User: A target tryptophan lies between the first and third helices of this 92-residue minibinder. How do edits around it and along the interface change the design? The target is an RNA-dependent RNA polymerase, possibly just one domain.

Target sequence: MIDVREFLSTYTEVHSFIMGIYAGLTEWRGIDSQILSNPDVQAELHYCYGGYILGTLLRWGIILMMGYKFFG

Starting binder: SEEAEYKFVLAQIEILLIIARALLKVLKKKEKEAEEKGESEEKKEKIKRLIGIAEKIIEVLKEYKKKAKENPKAVREALEEIQIGIIAIISA

This is the structural model for those sequences.
């Protein structure tokens, strides 16, 4: 079994970032406590924060594009 | 943790401020265009009402930003109404 600590840390960071993106895309009131309970999120909270910002921006980008297109 | 929750709530407030300010800028441009084109008074009054709502949203978001550190959970719950208000402006 060849699991390098840096490699596993990298996967944890990616997982936390993706969870953040998911939270940003789906949450209206901020990040769900269930997402914050995720061990990878807890371990790499800064990556989750970055993903949350990106996901939230994507959510509002989609809303604005749909609203503009529908009424524009 | 509560510190983490504050950070995420603050991020959401900052993004909503960016959106609300951009929306206000667009609405003021539309108001100016409506005046130049001689649009109906009804249409111009609708735009003025939307501008007032957008300005109020920005003001409320600034207050929530100040309160988010003390009680991030309460501010988080209040942000739902703000988001609905922004969507209502976009839909108008």
């Amino acid at each position: 079994m060849i699991d390098v600590r840096e490699f596993l840390s990298t996967y944890t960071e990616v997982h936390s970032f993706i969870m953040g993106i998911y939270a940003g895309l789906t949450e209206w009131r901020g990040i769900d406590s269930q997402i914050l309970s995720n061990p990878d999120v807890q371990a790499e909270l800064h990556y989750c924060y970055g993903g949350y910002i990106l996901g939230t921006l994507l959510r509002w980008g989609i809303i604005l594009m749909m609203g503009y297109k529908f009424f524009g | 943790s509560e510190e983490a929750e504050y950070k995420f709530v603050l991020a959401q407030i900052e993004i909503l401020l960016i959106i609300a300010r951009a929306l206000l800028k667009v609405l003021k441009k539309k108001e100016k265009e409506a005046e130049e084109k001689g649009e109906s008074e009804e249409k111009k009054e609708k735009i003025k009402r939307l501008i007032g709502i957008a300005e109020k949203i920005i003001e409320v978001l600034k207050e929530y930003k100040k309160k988010a550190k003390e009680n991030p959970k309460a501010v988080r719950e209040a942000l739902e109404e703000i988001q609905i208000g922004i969507i209502a402006i976009i839909s108008a």

Advisor: That residue is Trp60, whose broad ring meets binder Leu16, Ile19, Gln83, Ile86 and Ile87. All structures and outcomes here are computed predictions, and none is a measurement. Each design edits the binder and is compared with the current lead, initially the starting sequence.

User: Ile19, in helix 1, rests against target Trp60. What does I19L do?

Advisor: Predicted binding is essentially unchanged, so the edit is not kept. Leucine meets the same ring, although binder Ile15 loses target Ile53. Either greasy side chain seems to serve.

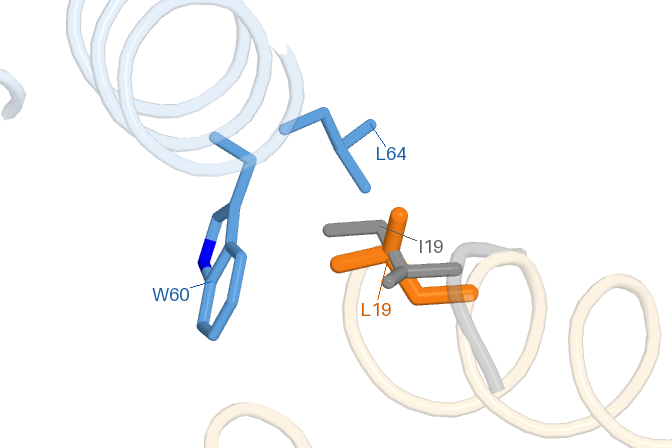
I19L beside Trp60 and Leu64, with the old side chain gray, the new one orange and target residues blue. These views use one predicted model apiece and draw its polar contacts as dashes; some don't hold up in repeat predictions, and the text doesn't count them.

User: Gln83, in helix 3, touches target Trp28 and Trp60 and hydrogen-bonds to Arg59 and the Trp28 backbone. How does Q83M fare?

Advisor: It ranks far lower, with no reliable placement on the target. Methionine has similar reach but lacks the amide, which suggests that the hydrogen bonding matters.

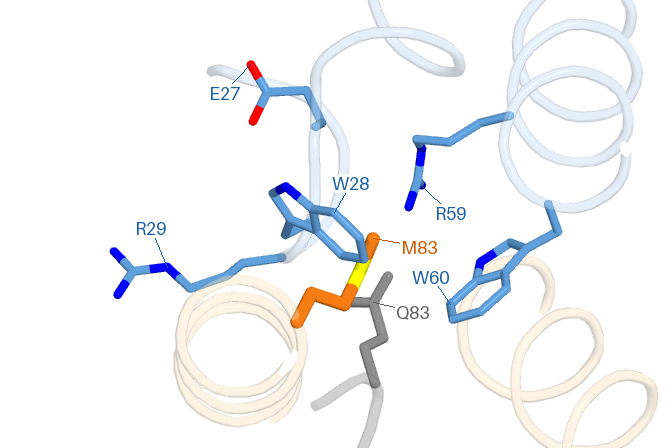
Q83M laid onto the earlier pose, near target Trp28, Arg59 and Trp60.

User: Leu23, in helix 1, has no consistent target partner. What about L23V?

Advisor: Predicted binding is improved, and this becomes the current lead. Valine has no consistent partner either, but binder Ile87 gains target Ile63 while Ile90 loosens from Leu64. The smaller side chain may let the helices settle differently.

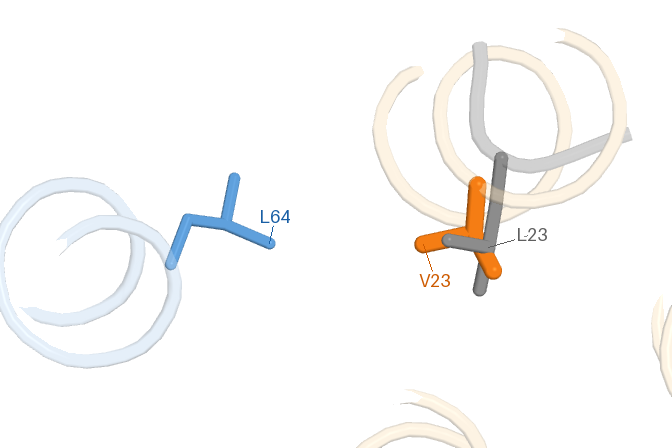
L23V near target Leu64.

User: Ala4 grazes target Leu45, Lys30 rests on Phe71, and Ile90 brushes Leu64, Gly67 and Phe71. What if A4Y, K30H and I90Q come together?

Advisor: The combination is expected to reduce affinity. Tyr4 packs against target Leu45, and Gln90 meets Leu64, Gly67 and Phe70 while hydrogen-bonding to the Ile63 backbone. However, His30 has no stable partner, and binder Ala11 loses target Tyr52. No single edit can be blamed.

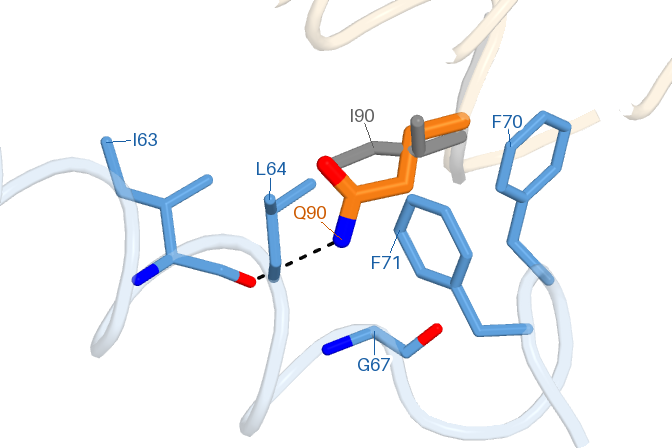
I90Q among target Ile63, Leu64, Gly67, Phe70 and Phe71.

User: In the current lead, Gln83 touches target Trp28 and Trp60 and hydrogen-bonds to Arg59. What happens with Q83F?

Advisor: The edit is predicted to destabilize the complex greatly, and no dependable arrangement emerges. A ring might seem suited to tryptophan neighbours, but phenylalanine, like methionine, cannot replace the amide's bond to arginine.

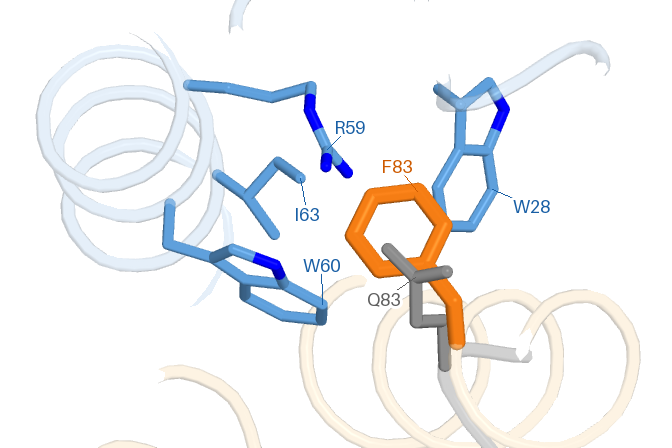
Q83F superimposed on the earlier pose, with target Trp28, Arg59, Trp60 and Ile63.

User: Ile87, in helix 3, contacts target Trp28, Trp60 and Ile63. How does I87V compare?

Advisor: The two rank about level, and the current lead stays. Valine gives up Trp28 but keeps Trp60 and Ile63, so a shorter branched side chain appears sufficient.

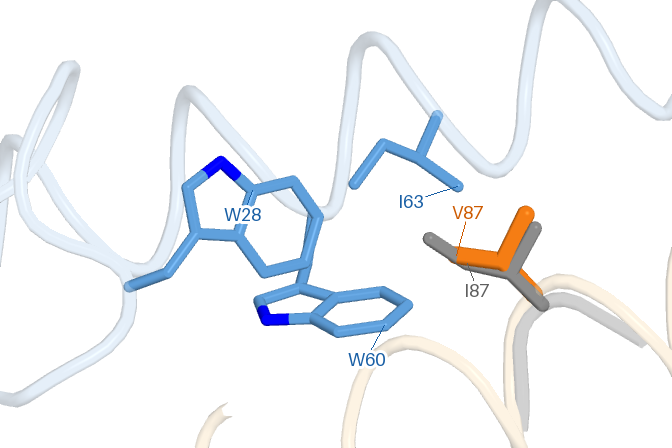
I87V beside target Trp28, Trp60 and Ile63.

User: What does Q83Y do to Gln83's place against target Trp28, Trp60 and Arg59?

Advisor: Predicted binding is sharply reduced, with no trustworthy pose. Tyrosine can hydrogen-bond, but its hydroxyl sits beyond a rigid ring. All the replacements tried suggest that this spot needs glutamine's shape as well as its polarity.

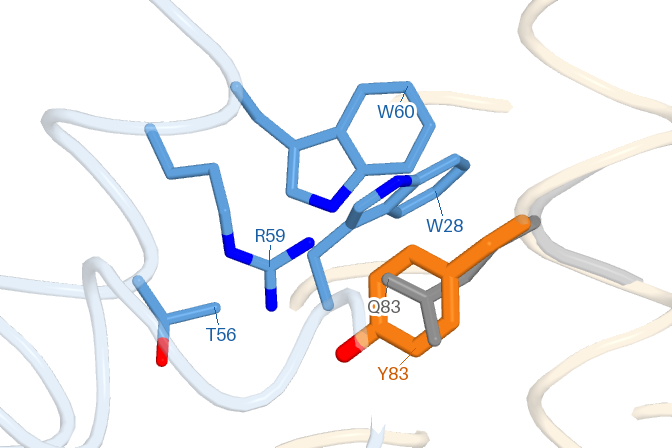
Q83Y overlaid on the earlier pose, near target Trp28, Thr56, Arg59 and Trp60.

User: Val23 has no regular contact with the target. What follows from V23F?

Advisor: This design ranks lower. Phe23 finds no lasting partner, and binder Val26 loses target Phe71. Elsewhere, binder Ala4 gains target Leu36, while Gln12 and Arg76 bond to the target backbone at Glu27 and Ile31, respectively. With valine ahead of both leucine and phenylalanine, position 23 seems to prefer less bulk.

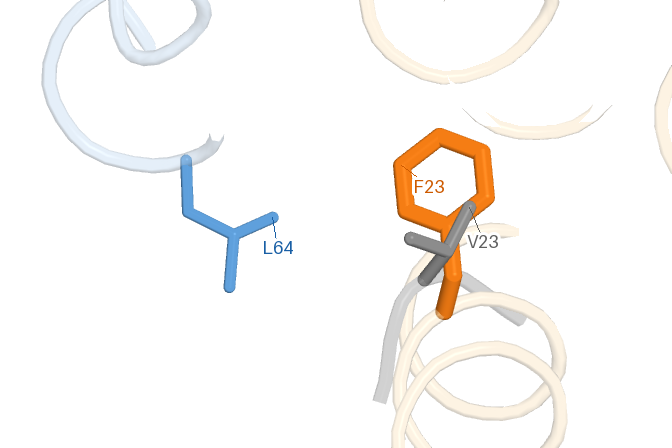
V23F near target Leu64.

User: Phe8, in helix 1, nestles among target Leu36, Leu45, Cys48, Tyr49 and Tyr52. What about F8I?

Advisor: A large drop in affinity is expected, and the binder's position becomes uncertain. Isoleucine is also hydrophobic, but probably cannot fill this pocket or meet its tyrosines as a flat ring does.

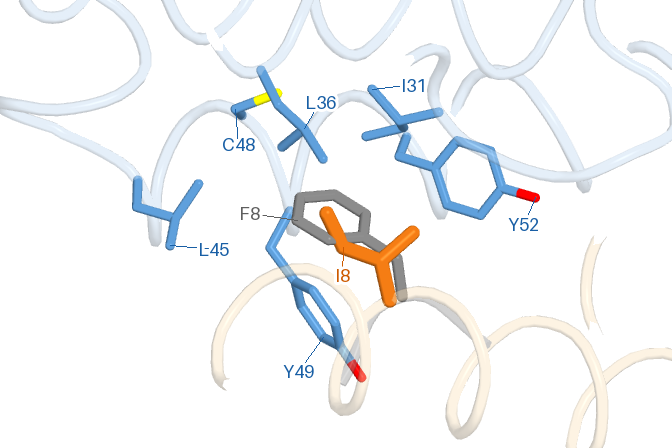
F8I among target Ile31, Leu36, Leu45, Cys48, Tyr49 and Tyr52.

User: Along helix 3, Gln83 meets target Trp28, Arg59 and Trp60, Ile87 meets both tryptophans and Ile63, and Ile90 skims Leu64, Gly67 and Phe71. How do Q83F, I87V and I90Q do together?

Advisor: They rank far lower and yield no convincing complex. Q83F does this alone, so it is probably enough to explain the result, and the other edits do not rescue it.

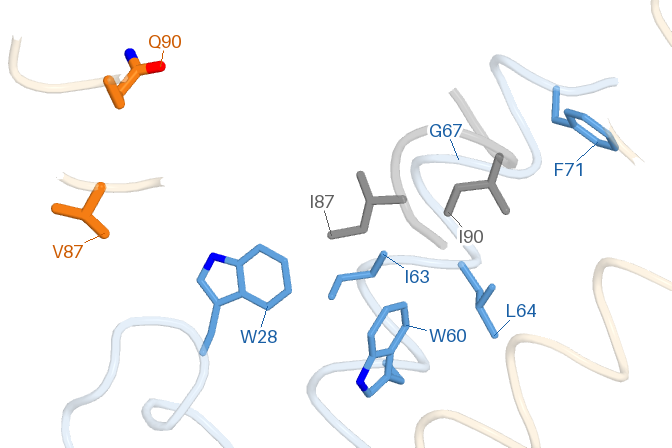
I90Q and I87V laid onto the earlier pose, with target Trp28, Trp60, Ile63, Leu64, Gly67 and Phe71.

User: Lys7, in helix 1, lies against target Tyr49. What does K7L change?

Advisor: It leaves predicted binding about the same and is not adopted. Leu7 still leans on Tyr49 and adds a hydrogen bond to it through the binder backbone. The lysine's charge appears dispensable.

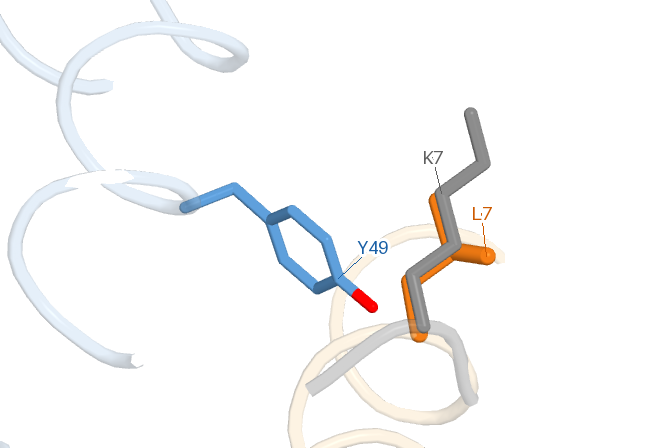
K7L beside target Tyr49.

User: Leu27, in helix 1, makes no persistent target contact. And L27I?

Advisor: The ranking hardly moves, so the current lead stands. Ile27 also lacks a partner, though binder Arg76 gains a bond to the target Ile31 backbone. Exchanging similar side chains seems harmless here.

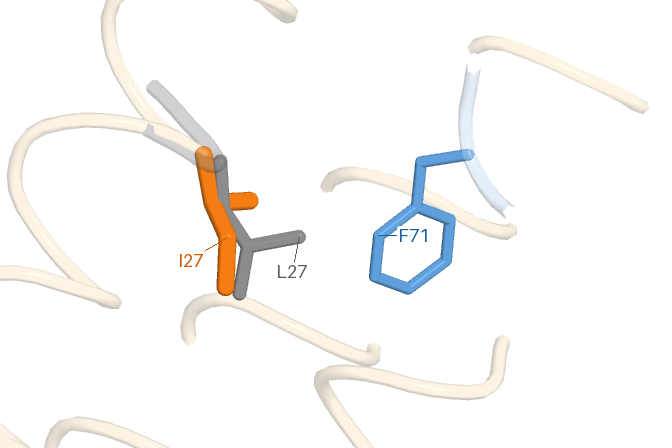
L27I near target Phe71.

User: Lys30, further along helix 1, rests on target Phe71. How does K30Y fare?

Advisor: Strong destabilization of the complex is predicted, with no credible docking. Histidine here was also part of a lower-ranked design, so a flexible chain may fit better than a ring, though only tyrosine is tested alone.

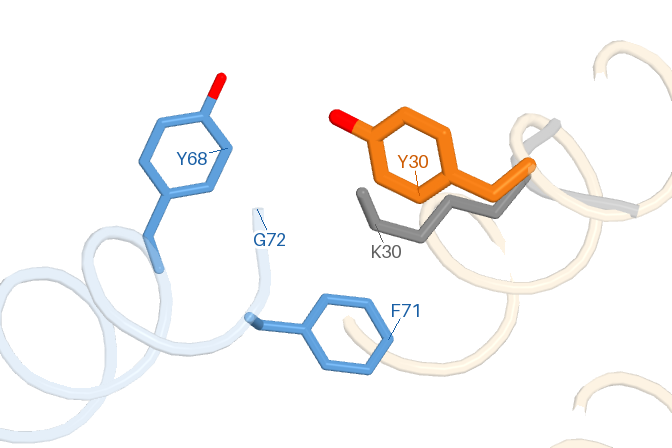
K30Y placed on the earlier pose, near target Tyr68, Phe71 and Gly72.

User: Lys7 touches target Tyr49, Glu14 has no steady partner, and Ile15 lies on Ile53, Thr56 and Leu57. What about K7F, E14D and I15Q together?

Advisor: Predicted binding is greatly reduced, and the pose is unresolved. Putting polar glutamine on a largely greasy patch is a plausible cause, but none of these edits is tested separately.

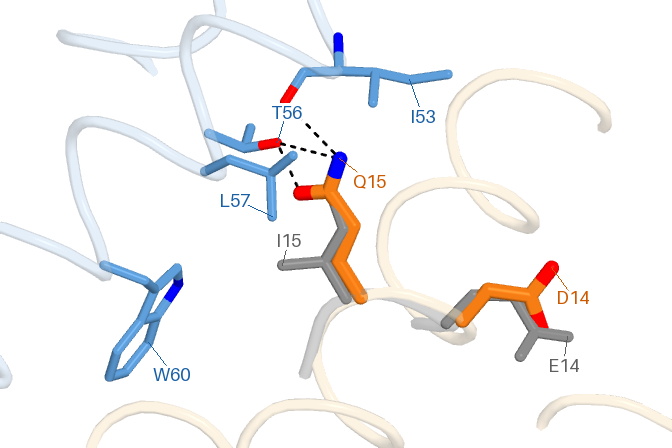
I15Q and E14D near target Ile53, Thr56, Leu57 and Trp60.

User: Ile89, in helix 3, has no consistent target contact. What does I89W do?

Advisor: It is expected to reduce affinity. Trp89 finds no partner, while binder Ala4 gains target Leu36, Arg76 bonds to the Ile31 backbone, and Gln83 bonds to Trp60. These contacts do not explain the decline.

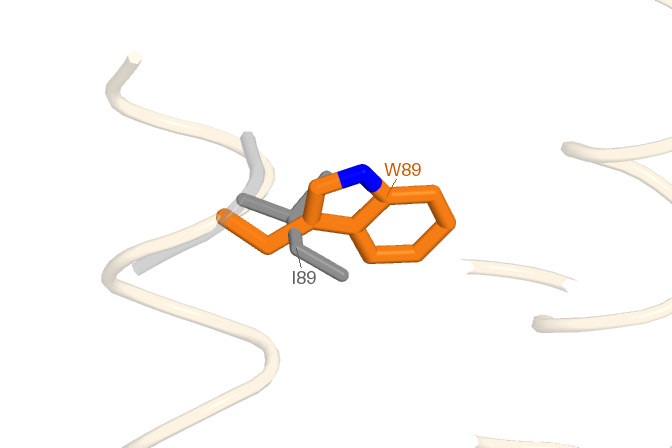
I89W, with no target residue close enough to be drawn.

User: Arg76, in helix 3, only brushes Gly30 and Ile31 in a target loop. How does R76A compare?

Advisor: It ranks higher and takes over as the current lead, retaining L23V. Ala76 lightly touches target Trp28, Arg29 and Gly30, while binder Ala11 loses target Tyr52. Removing a long, positive side chain may ease crowding or repulsion near target Arg29.

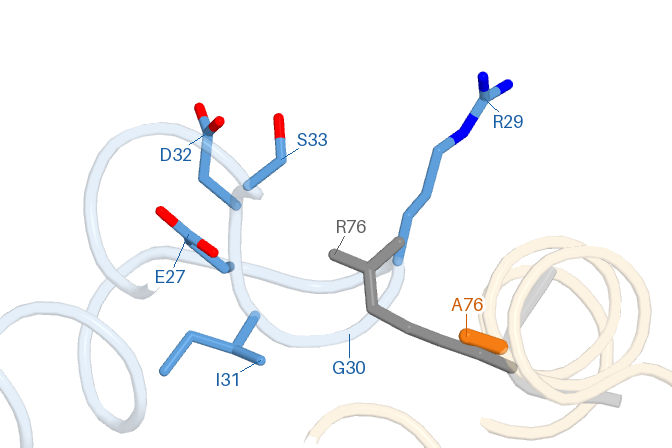
R76A beside target Glu27, Arg29, Gly30, Ile31, Asp32 and Ser33.

User: Lys7 rests on target Tyr49, Gln12 hydrogen-bonds to Tyr52, and Ile87 contacts Trp28, Trp60 and Ile63. What comes of K7L, Q12D and I87V together?

Advisor: The combination is expected to enhance affinity, and all three edits are carried forward. Leu7 bonds through its backbone to target Tyr49, Asp12 both bonds to and packs against Tyr52, and Val87 keeps the tryptophans but loses Ile63. Binder Glu77 also gains a salt bridge to target Arg29. K7L and I87V were each neutral in an earlier lead, which hints at Q12D, but the edits may act jointly.

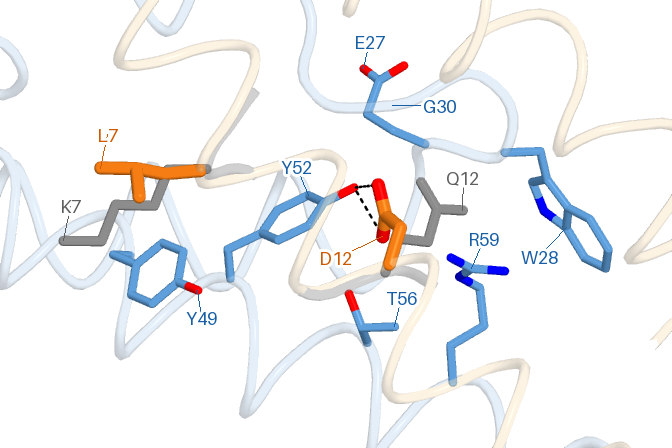
Q12D and K7L with target Trp28, Tyr49, Tyr52, Thr56 and Arg59.

User: Which design is best overall?

Advisor: That one, carrying K7L, Q12D, L23V, R76A and I87V. It ranks far higher than the start, and its interface is predicted with confidence.

Final binder: SEEAEYLFVLADIEILLIIARAVLKVLKKKEKEAEEKGESEEKKEKIKRLIGIAEKIIEVLKEYKKKAKENPKAVAEALEEIQIGIVAIISA

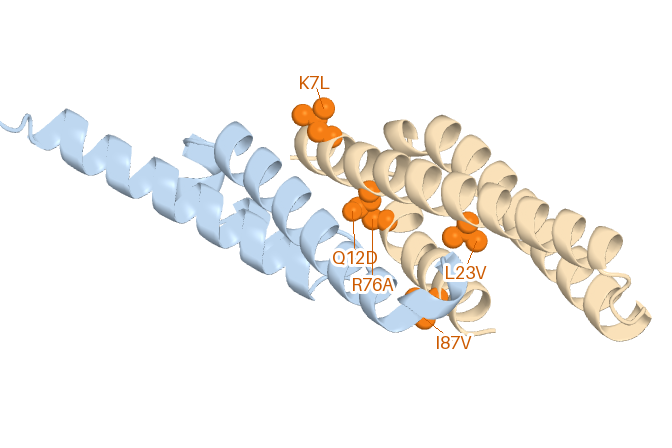
The whole final complex, with the target pale blue, the binder pale orange and side chains that differ from the start as orange spheres.

User: What does this target want from a binder?

Advisor: The predictions favor an aromatic Phe8 in the pocket around target Tyr49 and Tyr52, and Gln83 bonding to target Arg59 and the Trp28 backbone. They favor hydrophobic side chains at binder positions 16, 19, 86 and 87 around target Trp60, and at 15 against Thr56 and Leu57.

At the edges, the best design pairs Asp12 with target Tyr52, and acidic Glu77 and Glu80 with target Arg29, beside a small, neutral Ala76. Binder Val23, Val26, Leu27, Lys30 and Ile90 gather around target Phe70.

The predictions argue against replacing Gln83, trading Phe8's ring for a branched chain, restoring arginine at 76, or putting bulky aromatics at binder positions 23, 30 and 89.